The target is a bacterial HEPN domain-containing protein.

Target sequence: MVTLKEAKEVAKRLIEEIEPEALIVFGSVAREGKGEDLDLLIVTDKKEDTVKKALKPFYHQFAIDYLTVTAKTLDEEFKKGSPFLRLIQREGRALYMKDSLRQWRELALEDFAQARYLFEGGYWRGVCFNAQQAMEKAIKAELLARGWELERIHNIRRLLTITKDYGISLKIEDEDMDFIDAIYRGRYPAEEGLLPLKTPSREDAERALRIAESLLSQLNLL

Starting minibinder sequence: MTVEEIISQIDKVLAPLEPGDPDYKKYFSEAFSVLSEIQKSGLSDEDIKAIFEFLDEKIERALQ

Structure prediction before any mutation:
């Protein structure tokens, strides 16, 4: 019996070993969340032998039916209106999309660059806000690339809890998570009543930048 | 193995498929399994394109 959990484990291995452009599960695992076989479309320029080696740890656990195709070929056949690929697209579920990851990572890097620019100008509140936004976007990039459906979540602690379900390992101290989440909440009065909005100091801005830099580095953005 | 031989093997799996067949997904699942086994011995980009064109033609028939 193969479930989406096993499918995500296979995806994690493939991402690490071959850095594919996309991984799409289809068949009963995609439709029903379980099945006898894992059916995969692996979008990659890597040679078949490389893909086989990456999948070797799973050969004796469950059957994997897969097809490798280049991104160029896949794009060409989609543009022709391929009914076969539309069937896979309609019934499939993206386990990984490198282009989505790239787009969101670029947005995260832009926010981080803005935080650093604002630091040179002494705009400490802006530094903290953009550092938090960079972290939020970087985490969401990894989740969305792995098939997470976008949610309106700004809380870093909550996002980090979700990452555990998607095979993403990130290390951040509890007090740093609390600090970063306090920055985001500091944009608005507390719901339990009016609380003074603390003006971030230079030290707060430096701390926010270090936490963001550490997280982005763990995700290989920096 | 030639692309014609590969297509012939996939065509055997799809041979019972009739226009409007409600079970067409079952046949294409079987065809995919056959293609997956053949690919493990290597396929070129041109082979993959030819196989996709063949599958496209069969799906178009099935969806009528």
């Amino acid at each position: 019996m193969v479930t989406l959990k096993e499918a995500k484990e296979v995806a994690k291995r493939l991402i690490e070993e071959i850095e594919p452009e996309a991984l799409i599960v289809f068949g009963s695992v995609a439709r029903e969340g379980k099945g006898e076989d894992l059916d995969l479309l692996i979008v990659t320029d890597k040679k078949e032998d490389t893909v086989k080696k990456a999948l070797k740890p799973f050969y004796h656990q469950f059957a994997i039916d897969y097809l490798t195709v280049t991104a160029k070929t896949l794009d060409e056949e989609f543009k022709k209106g391929s009914p076969f690929l539309r069937l896979i697209q309609r019934e499939g579920r993206a386990l990984y999309m490198k282009d989505s990851l790239r787009q969101w990572r670029e947005l995260a890097l832009e926010d981080f660059a803005q935080a650093r620019y604002l630091f040179e100008g002494g705009y400490w509140r802006g530094v903290c806000f953009n550092a938090q936004q960079a972290m939020e976007k970087a985490i969401k990039a990894e989740l969305l690339a792995r098939g997470w459906e976008l949610e309106r979540i700004h809380n870093i602690r909550r996002l980090l809890t979700i990452t555990k379900d998607y095979g993403i390992s990130l290390k951040i101290e509890d007090e740093d998570m609390d600090f970063i989440d306090a920055i985001y909440r500091g944009r608005y009065p507390a719901e339990e009543g009016l609380l003074p909005l603390k003006t971030p100091s230079r030290e707060d801005a430096e701390r926010a930048l270090r936490i963001a830099e550490s997280l982005l580095s763990q995700l290989n953005l920096l | 193995m030639t692309v014609e031989e590969i297509i012939s093997q996939i065509d055997k799996v799809l041979a019972p498929l009739e226009p409007g067949d409600p079970d067409y997904k079952k046949y294409f699942s079987e065809a995919f399994s056959v293609l997956s086994e053949i690919q493990k011995s290597g396929l070129s980009d041109e082979d993959i394109k030819a196989i996709f064109e063949f599958l496209d033609e069969k799906i178009e028939r099935a969806l009528q």

Every structure and outcome described here came from computational prediction, and none was measured in a lab.

## Mutant 1: K25->R

K25->R came out ahead of the starting design in the prediction and became the current lead. In the binder's second helix, the lysine had formed a salt bridge with target E91. Arginine kept that bridge and also lay against target R31, while binder K40 gained contact with target K52. Arginine's broad, flat tip can stack against another arginine, so the added contact may have outweighed the repulsion between like charges.

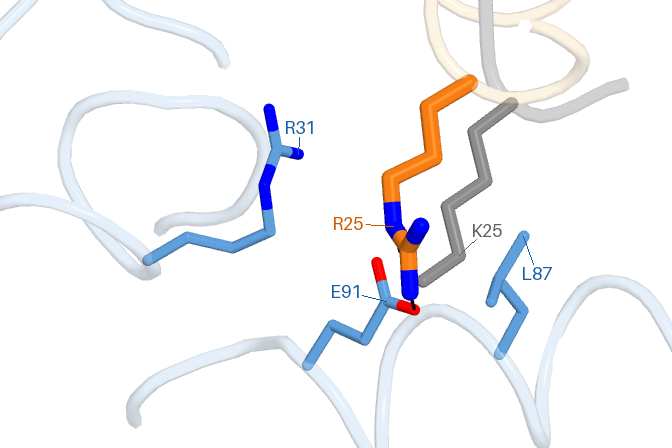
K25->R is shown near target R31, L87 and E91, with the old side chain gray, the new one orange and target residues blue. These views use one predicted model apiece and draw its polar contacts as dashes; the discussion ignores those that don't recur across predictions.

## Mutant 2: Y24->K + L55->A

With Y24->K + L55->A, the design fell far behind the current lead, and the prediction could not place it reliably on the target. Binder Y24 had rested against target L87, and L55, in the third helix, against target F84. A charged lysine and a short alanine probably covered these hydrophobic residues poorly, though their separate effects were unknown.

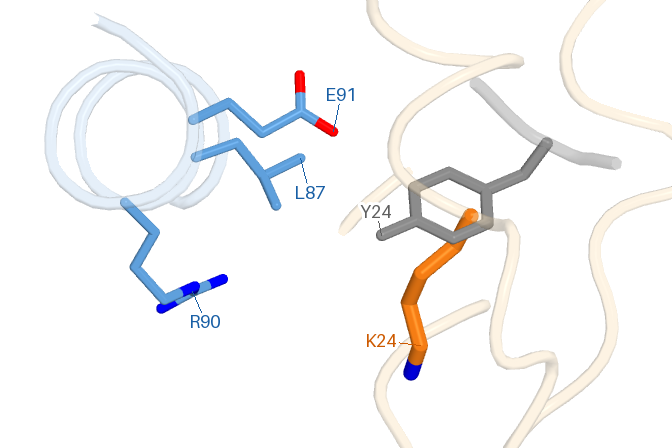
Y24->K is shown with target L87, R90 and E91.

## Mutant 3: S36->R + I59->M

S36->R + I59->M finished far behind in the prediction, with no dependable docking position. Binder S36 had sat against the target strand at D65 and Y66, hydrogen bonding to the Y66 backbone, while I59 had touched target P83 and F84. An approach that close to a backbone likely left little room for arginine, but the methionine could also have contributed.

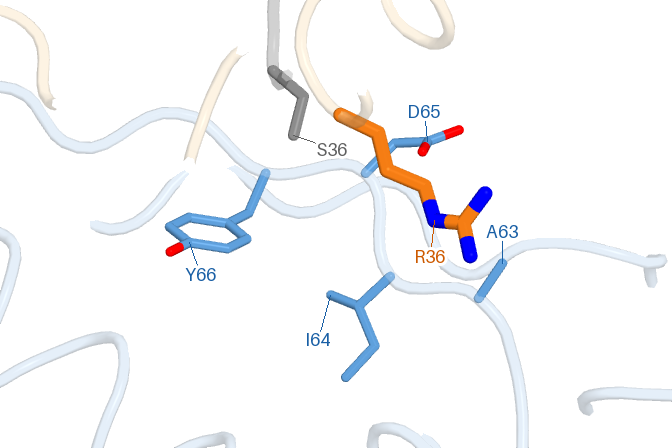
S36->R is shown beside target A63, I64, D65 and Y66.

## Mutant 4: D45->E + I59->V

The prediction put D45->E + I59->V ahead, and both mutations were carried forward. Binder D45 had only grazed target T70 and T73, whereas the longer glutamate hydrogen bonded to T73. Valine kept the contacts with target P83 and F84 and, despite being smaller, added L87. Either gain could have offset the loss of binder K40's contacts with target K52.

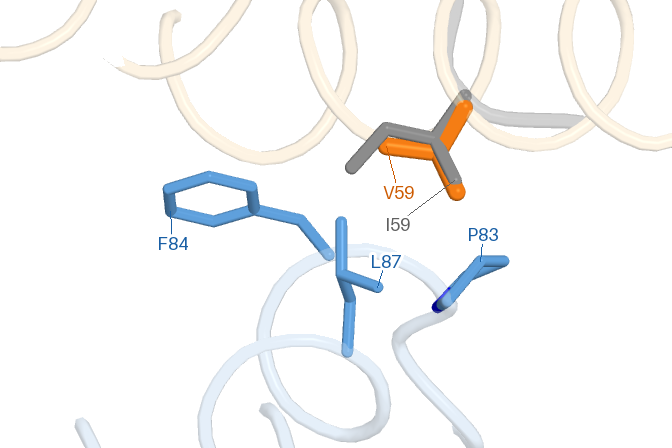
I59->V is shown with target P83, F84 and L87.

## Mutant 5: Y24->G + S36->T

Y24->G + S36->T left the design far behind the current lead and without a trustworthy predicted arrangement. Glycine removed a ring that had met target L87 and, by this stage, hydrogen bonded to target E91; it also tends to destabilize helices. Threonine retained a hydroxyl but added a methyl group where serine had fitted against target D65 and Y66. Either change might have been responsible.

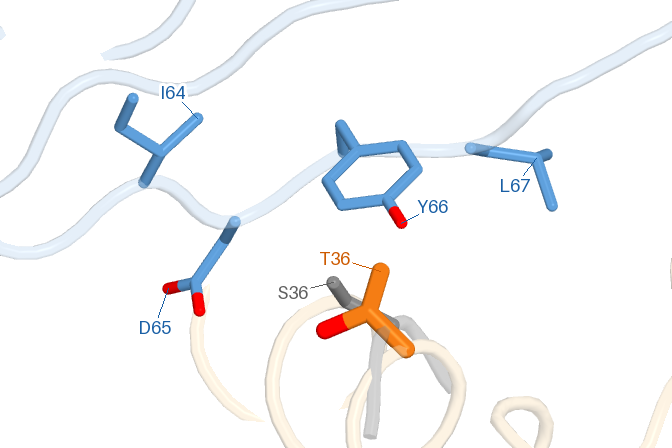
S36->T is shown near target I64, D65, Y66 and L67, with the mutant laid onto the earlier design's pose.

## Mutant 6: I48->T + V59->I

I48->T + V59->I came out behind in the prediction. Binder position 48 stayed marginal, exchanging a slight touch on target T68 for one on V69. Restoring isoleucine at 59 kept target P83 and F84 but gave up L87. That loss may have mattered, although the polar threonine could also have weakened the binder's own helix packing.

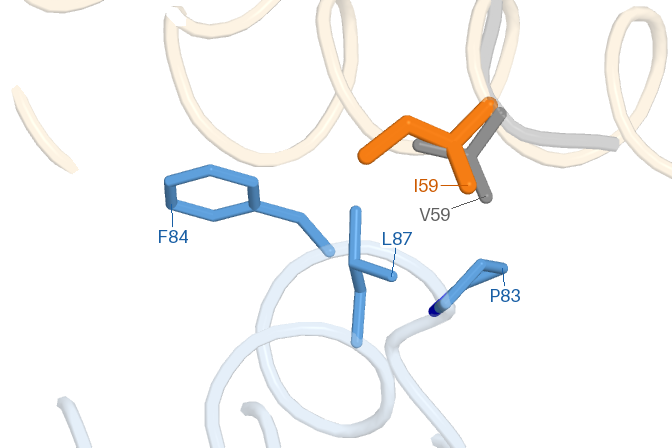
V59->I is shown against target P83, F84 and L87.

## Mutant 7: L63->R

On its own, L63->R trailed the current lead in the prediction. The leucine, near the binder's C terminus, had just brushed target R90, and arginine brought a like charge close to it. Elsewhere, binder Y24 lost its hydrogen bond to target E91 and R25 left target R31, while binder F28 gained target F84 and L87 and Q39 bonded to the target T68 backbone. Repulsion, with no compensating salt bridge at position 63, plausibly drove this unfavorable shift.

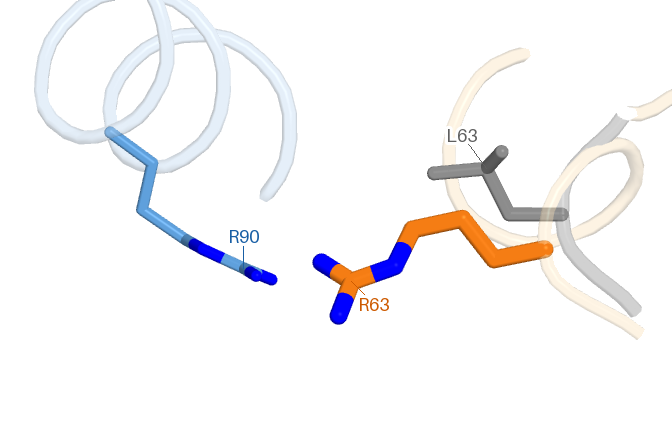
L63->R is shown next to target R90.

## Mutant 8: L35->Q + L63->A

For L35->Q + L63->A, the prediction was far behind and settled on no credible complex. Binder L35 had lain against target L67, a hydrophobic pairing that a polar amide would reproduce poorly. Because L63 had hardly engaged the target, the glutamine seemed the likelier cause, although it was not tested alone.

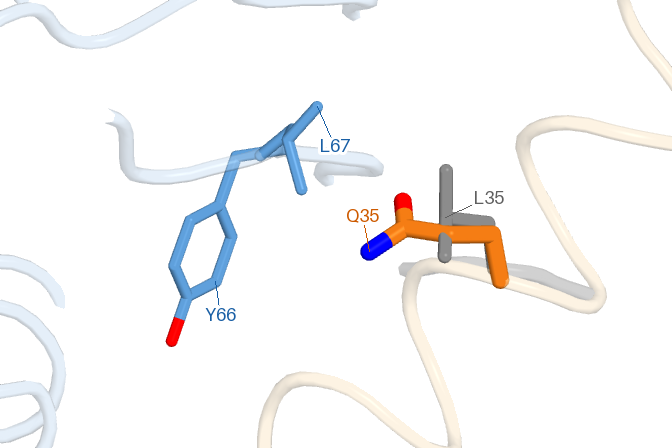
L35->Q is shown with target Y66 and L67, with the mutant superimposed on the earlier design's pose.

## Mutant 9: S8->A + E60->I

S8->A + E60->I moved ahead in the prediction and became the current lead. Binder position 8, in the first helix, had no consistent target contact in either form, though alanine generally favors helices. At 60, a glutamate that had only skimmed target P83 gave way to an isoleucine seated against it, a suitable partner for the nonpolar proline ring. Binder Q39 also gained contact with target Y66. The two mutations could not be credited separately.

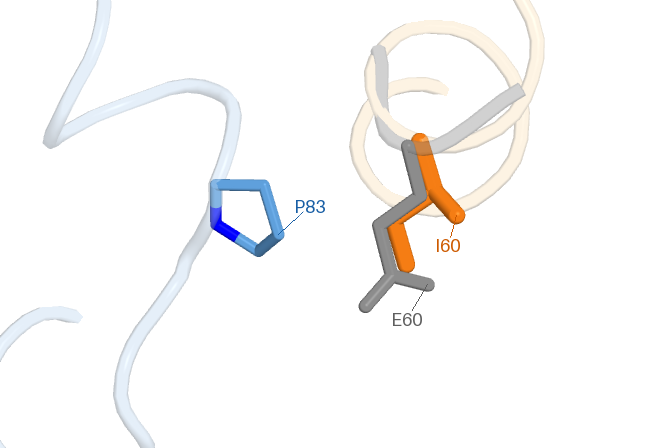
E60->I is shown beside target P83.

## Mutant 10: R25->Y + F52->L

The prediction placed R25->Y + F52->L far behind. Tyrosine still touched target R31 but could not form the salt bridge to E91. Binder F52 had spanned target L67, E77, F84 and L85, linking the strand to the helical patch, whereas leucine reached only F84. Binder K40 also left target Y66. New contacts from binder S29 to target D39 and binder Q39 to target E48 apparently did not compensate.

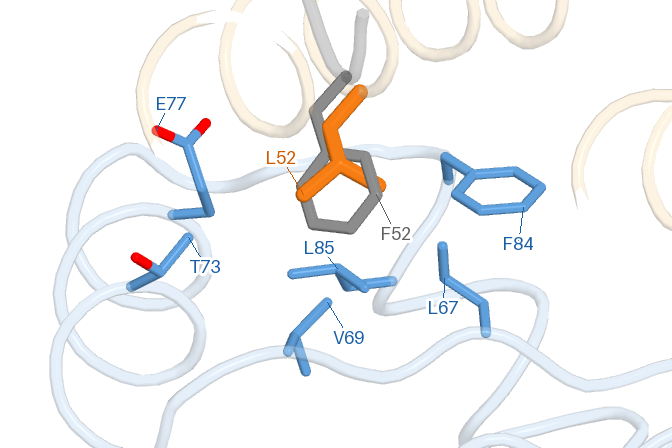
F52->L is shown among target L67, V69, T73, E77, F84 and L85.

## Mutant 11: I48->Y + I60->Y

I48->Y + I60->Y also ended far behind in the prediction. The previously marginal binder position 48 now met target L67 and hydrogen bonded to the T68 backbone, but Y60 scarcely reached target P83. Binder F32 lost target D39, K49 lost target T73, and E45 came near the similarly charged target E76. The bulky rings may have displaced the binder, costing more than the new hydrogen bond supplied.

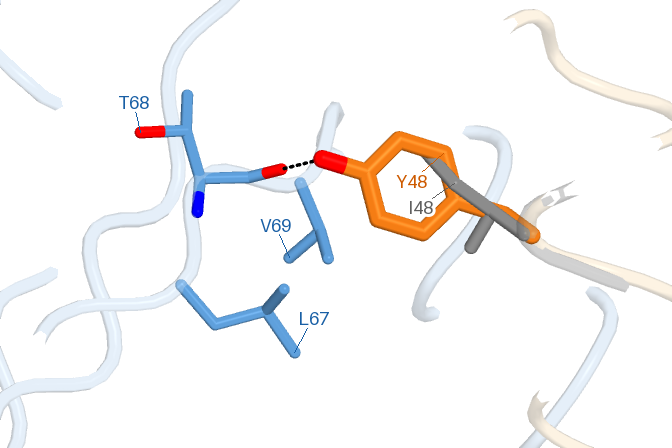
I48->Y is shown with target L67, T68 and V69, with the old binder laid onto the new pose.

## Mutant 12: Q39->H

Q39->H came out behind the current lead. The glutamine, in the binder's second helix, had touched target Y66 and L67 and hydrogen bonded to the Y66 backbone. Histidine gave up that bond but formed others with target E48 and T68, including the T68 backbone. Binder K40 regained its backbone bond to target K52, while V59 lost target L87. The richer local contacts did not explain the predicted setback; the lost Y66 bond or L87 contact may have counted for more.

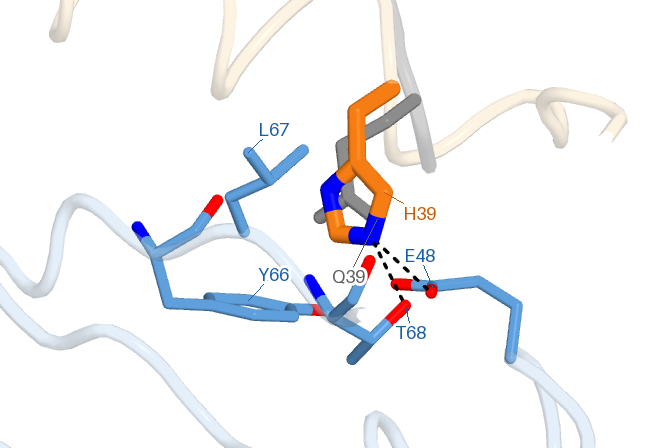
Q39->H is shown with target E48, Y66, L67 and T68.

## Mutant 13: F32->H + D56->S

F32->H + D56->S dropped far behind in the prediction. Binder F32 had covered target F26, D39, D65, Y66 and L67. Histidine added a hydrogen bond to D39 but lost Y66, as did binder Q39, which shifted toward target T68. Serine at 56 preserved the hydrogen bonds to target S82 and the F84 backbone and removed a like charge near E77, though it fitted less closely against S82. A polar ring beside target F26 and L67 was therefore the more likely, but unproven, cause.

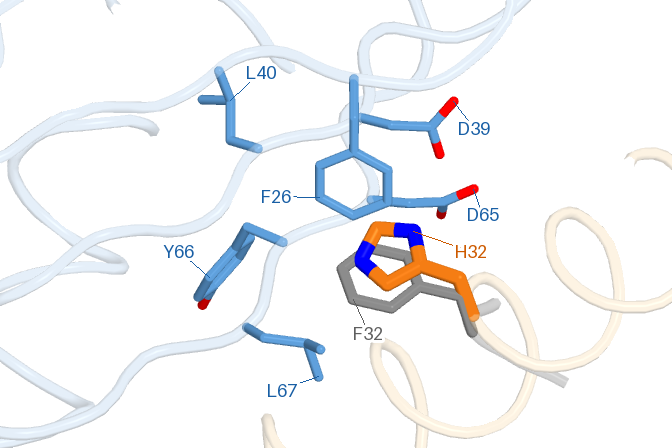
F32->H is shown among target F26, D39, L40, D65, Y66 and L67.

## Mutant 14: Y24->W + V59->L

With Y24->W + V59->L, the design pulled ahead in the prediction, and both mutations were kept. Tryptophan stayed against target L87 but dropped the hydrogen bond to E91. Leucine held target P83 and L87 while losing F84. These contacts alone did not account for the gain, although larger nonpolar side chains might have buried L87 better, and leucine suits a helix better than valine.

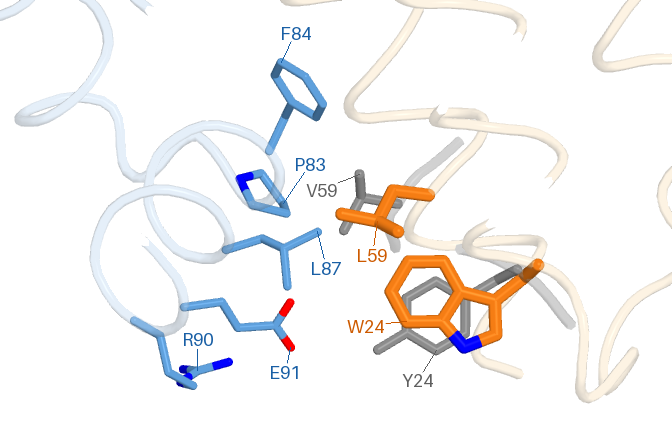
V59->L and Y24->W are shown with target P83, F84, L87, R90 and E91.

## Mutant 15: S36->P

S36->P alone put the design far behind, with no convincing placement in the prediction. Proline lacked the hydroxyl that had presumably made the bond to the target Y66 backbone, and it probably distorted the binder's second helix where it met target D65 and Y66.

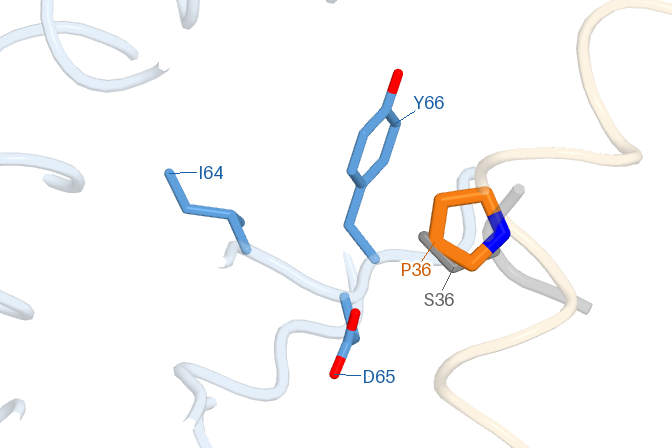
S36->P is shown beside target I64, D65 and Y66.

## What the predictions favored

The best design was mutant 14, which came out far ahead of the start and had a confidently predicted interface. Relative to the start, it carried S8->A + Y24->W + K25->R + D45->E + I59->L + E60->I.

Final sequence: MTVEEIIAQIDKVLAPLEPGDPDWRKYFSEAFSVLSEIQKSGLSEEDIKAIFEFLDEKLIRALQ

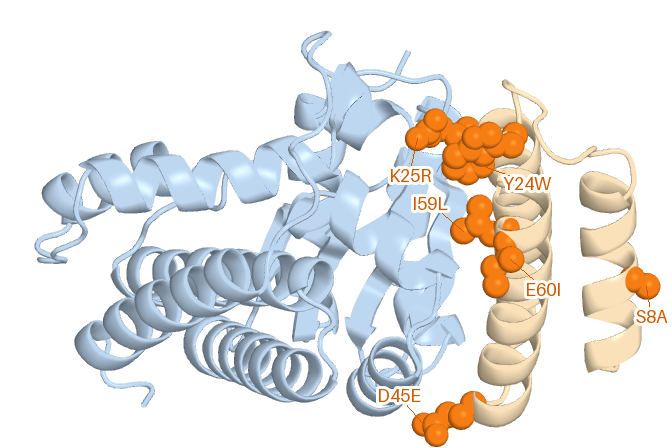
The whole final complex is shown with the target pale blue, the binder pale orange and side chains that differ from the start as orange spheres.

Along the target strand from D65 to L67, the predictions favored hydrophobic F32 and L35 on the binder, with small S36 and flexible Q39 hydrogen bonding to the target Y66 backbone. Binder F52 linked this strand to target F84 and L85. The target patch of P83, F84 and L87 suited an aromatic at binder position 24 and aliphatic side chains at 55, 59 and 60. Around these, binder R25 and K49 paired with target E91 and E76, while S33, E45 and D56 hydrogen bonded to target D65, T70 and the S82 to F84 segment, respectively.

Single mutations argued against proline at binder position 36, histidine at 39 and arginine at 63. Paired mutations suggested, less firmly, avoiding larger residues at 36, polar replacements at 32 and 35, smaller side chains at 52 and 55, loss of the ring at 24 or the charge at 25, and tyrosines at 48 and 60. Overall, the predictions favored preserving hydrophobic coverage and the Y66 backbone bonds over adding new polar contacts at their expense.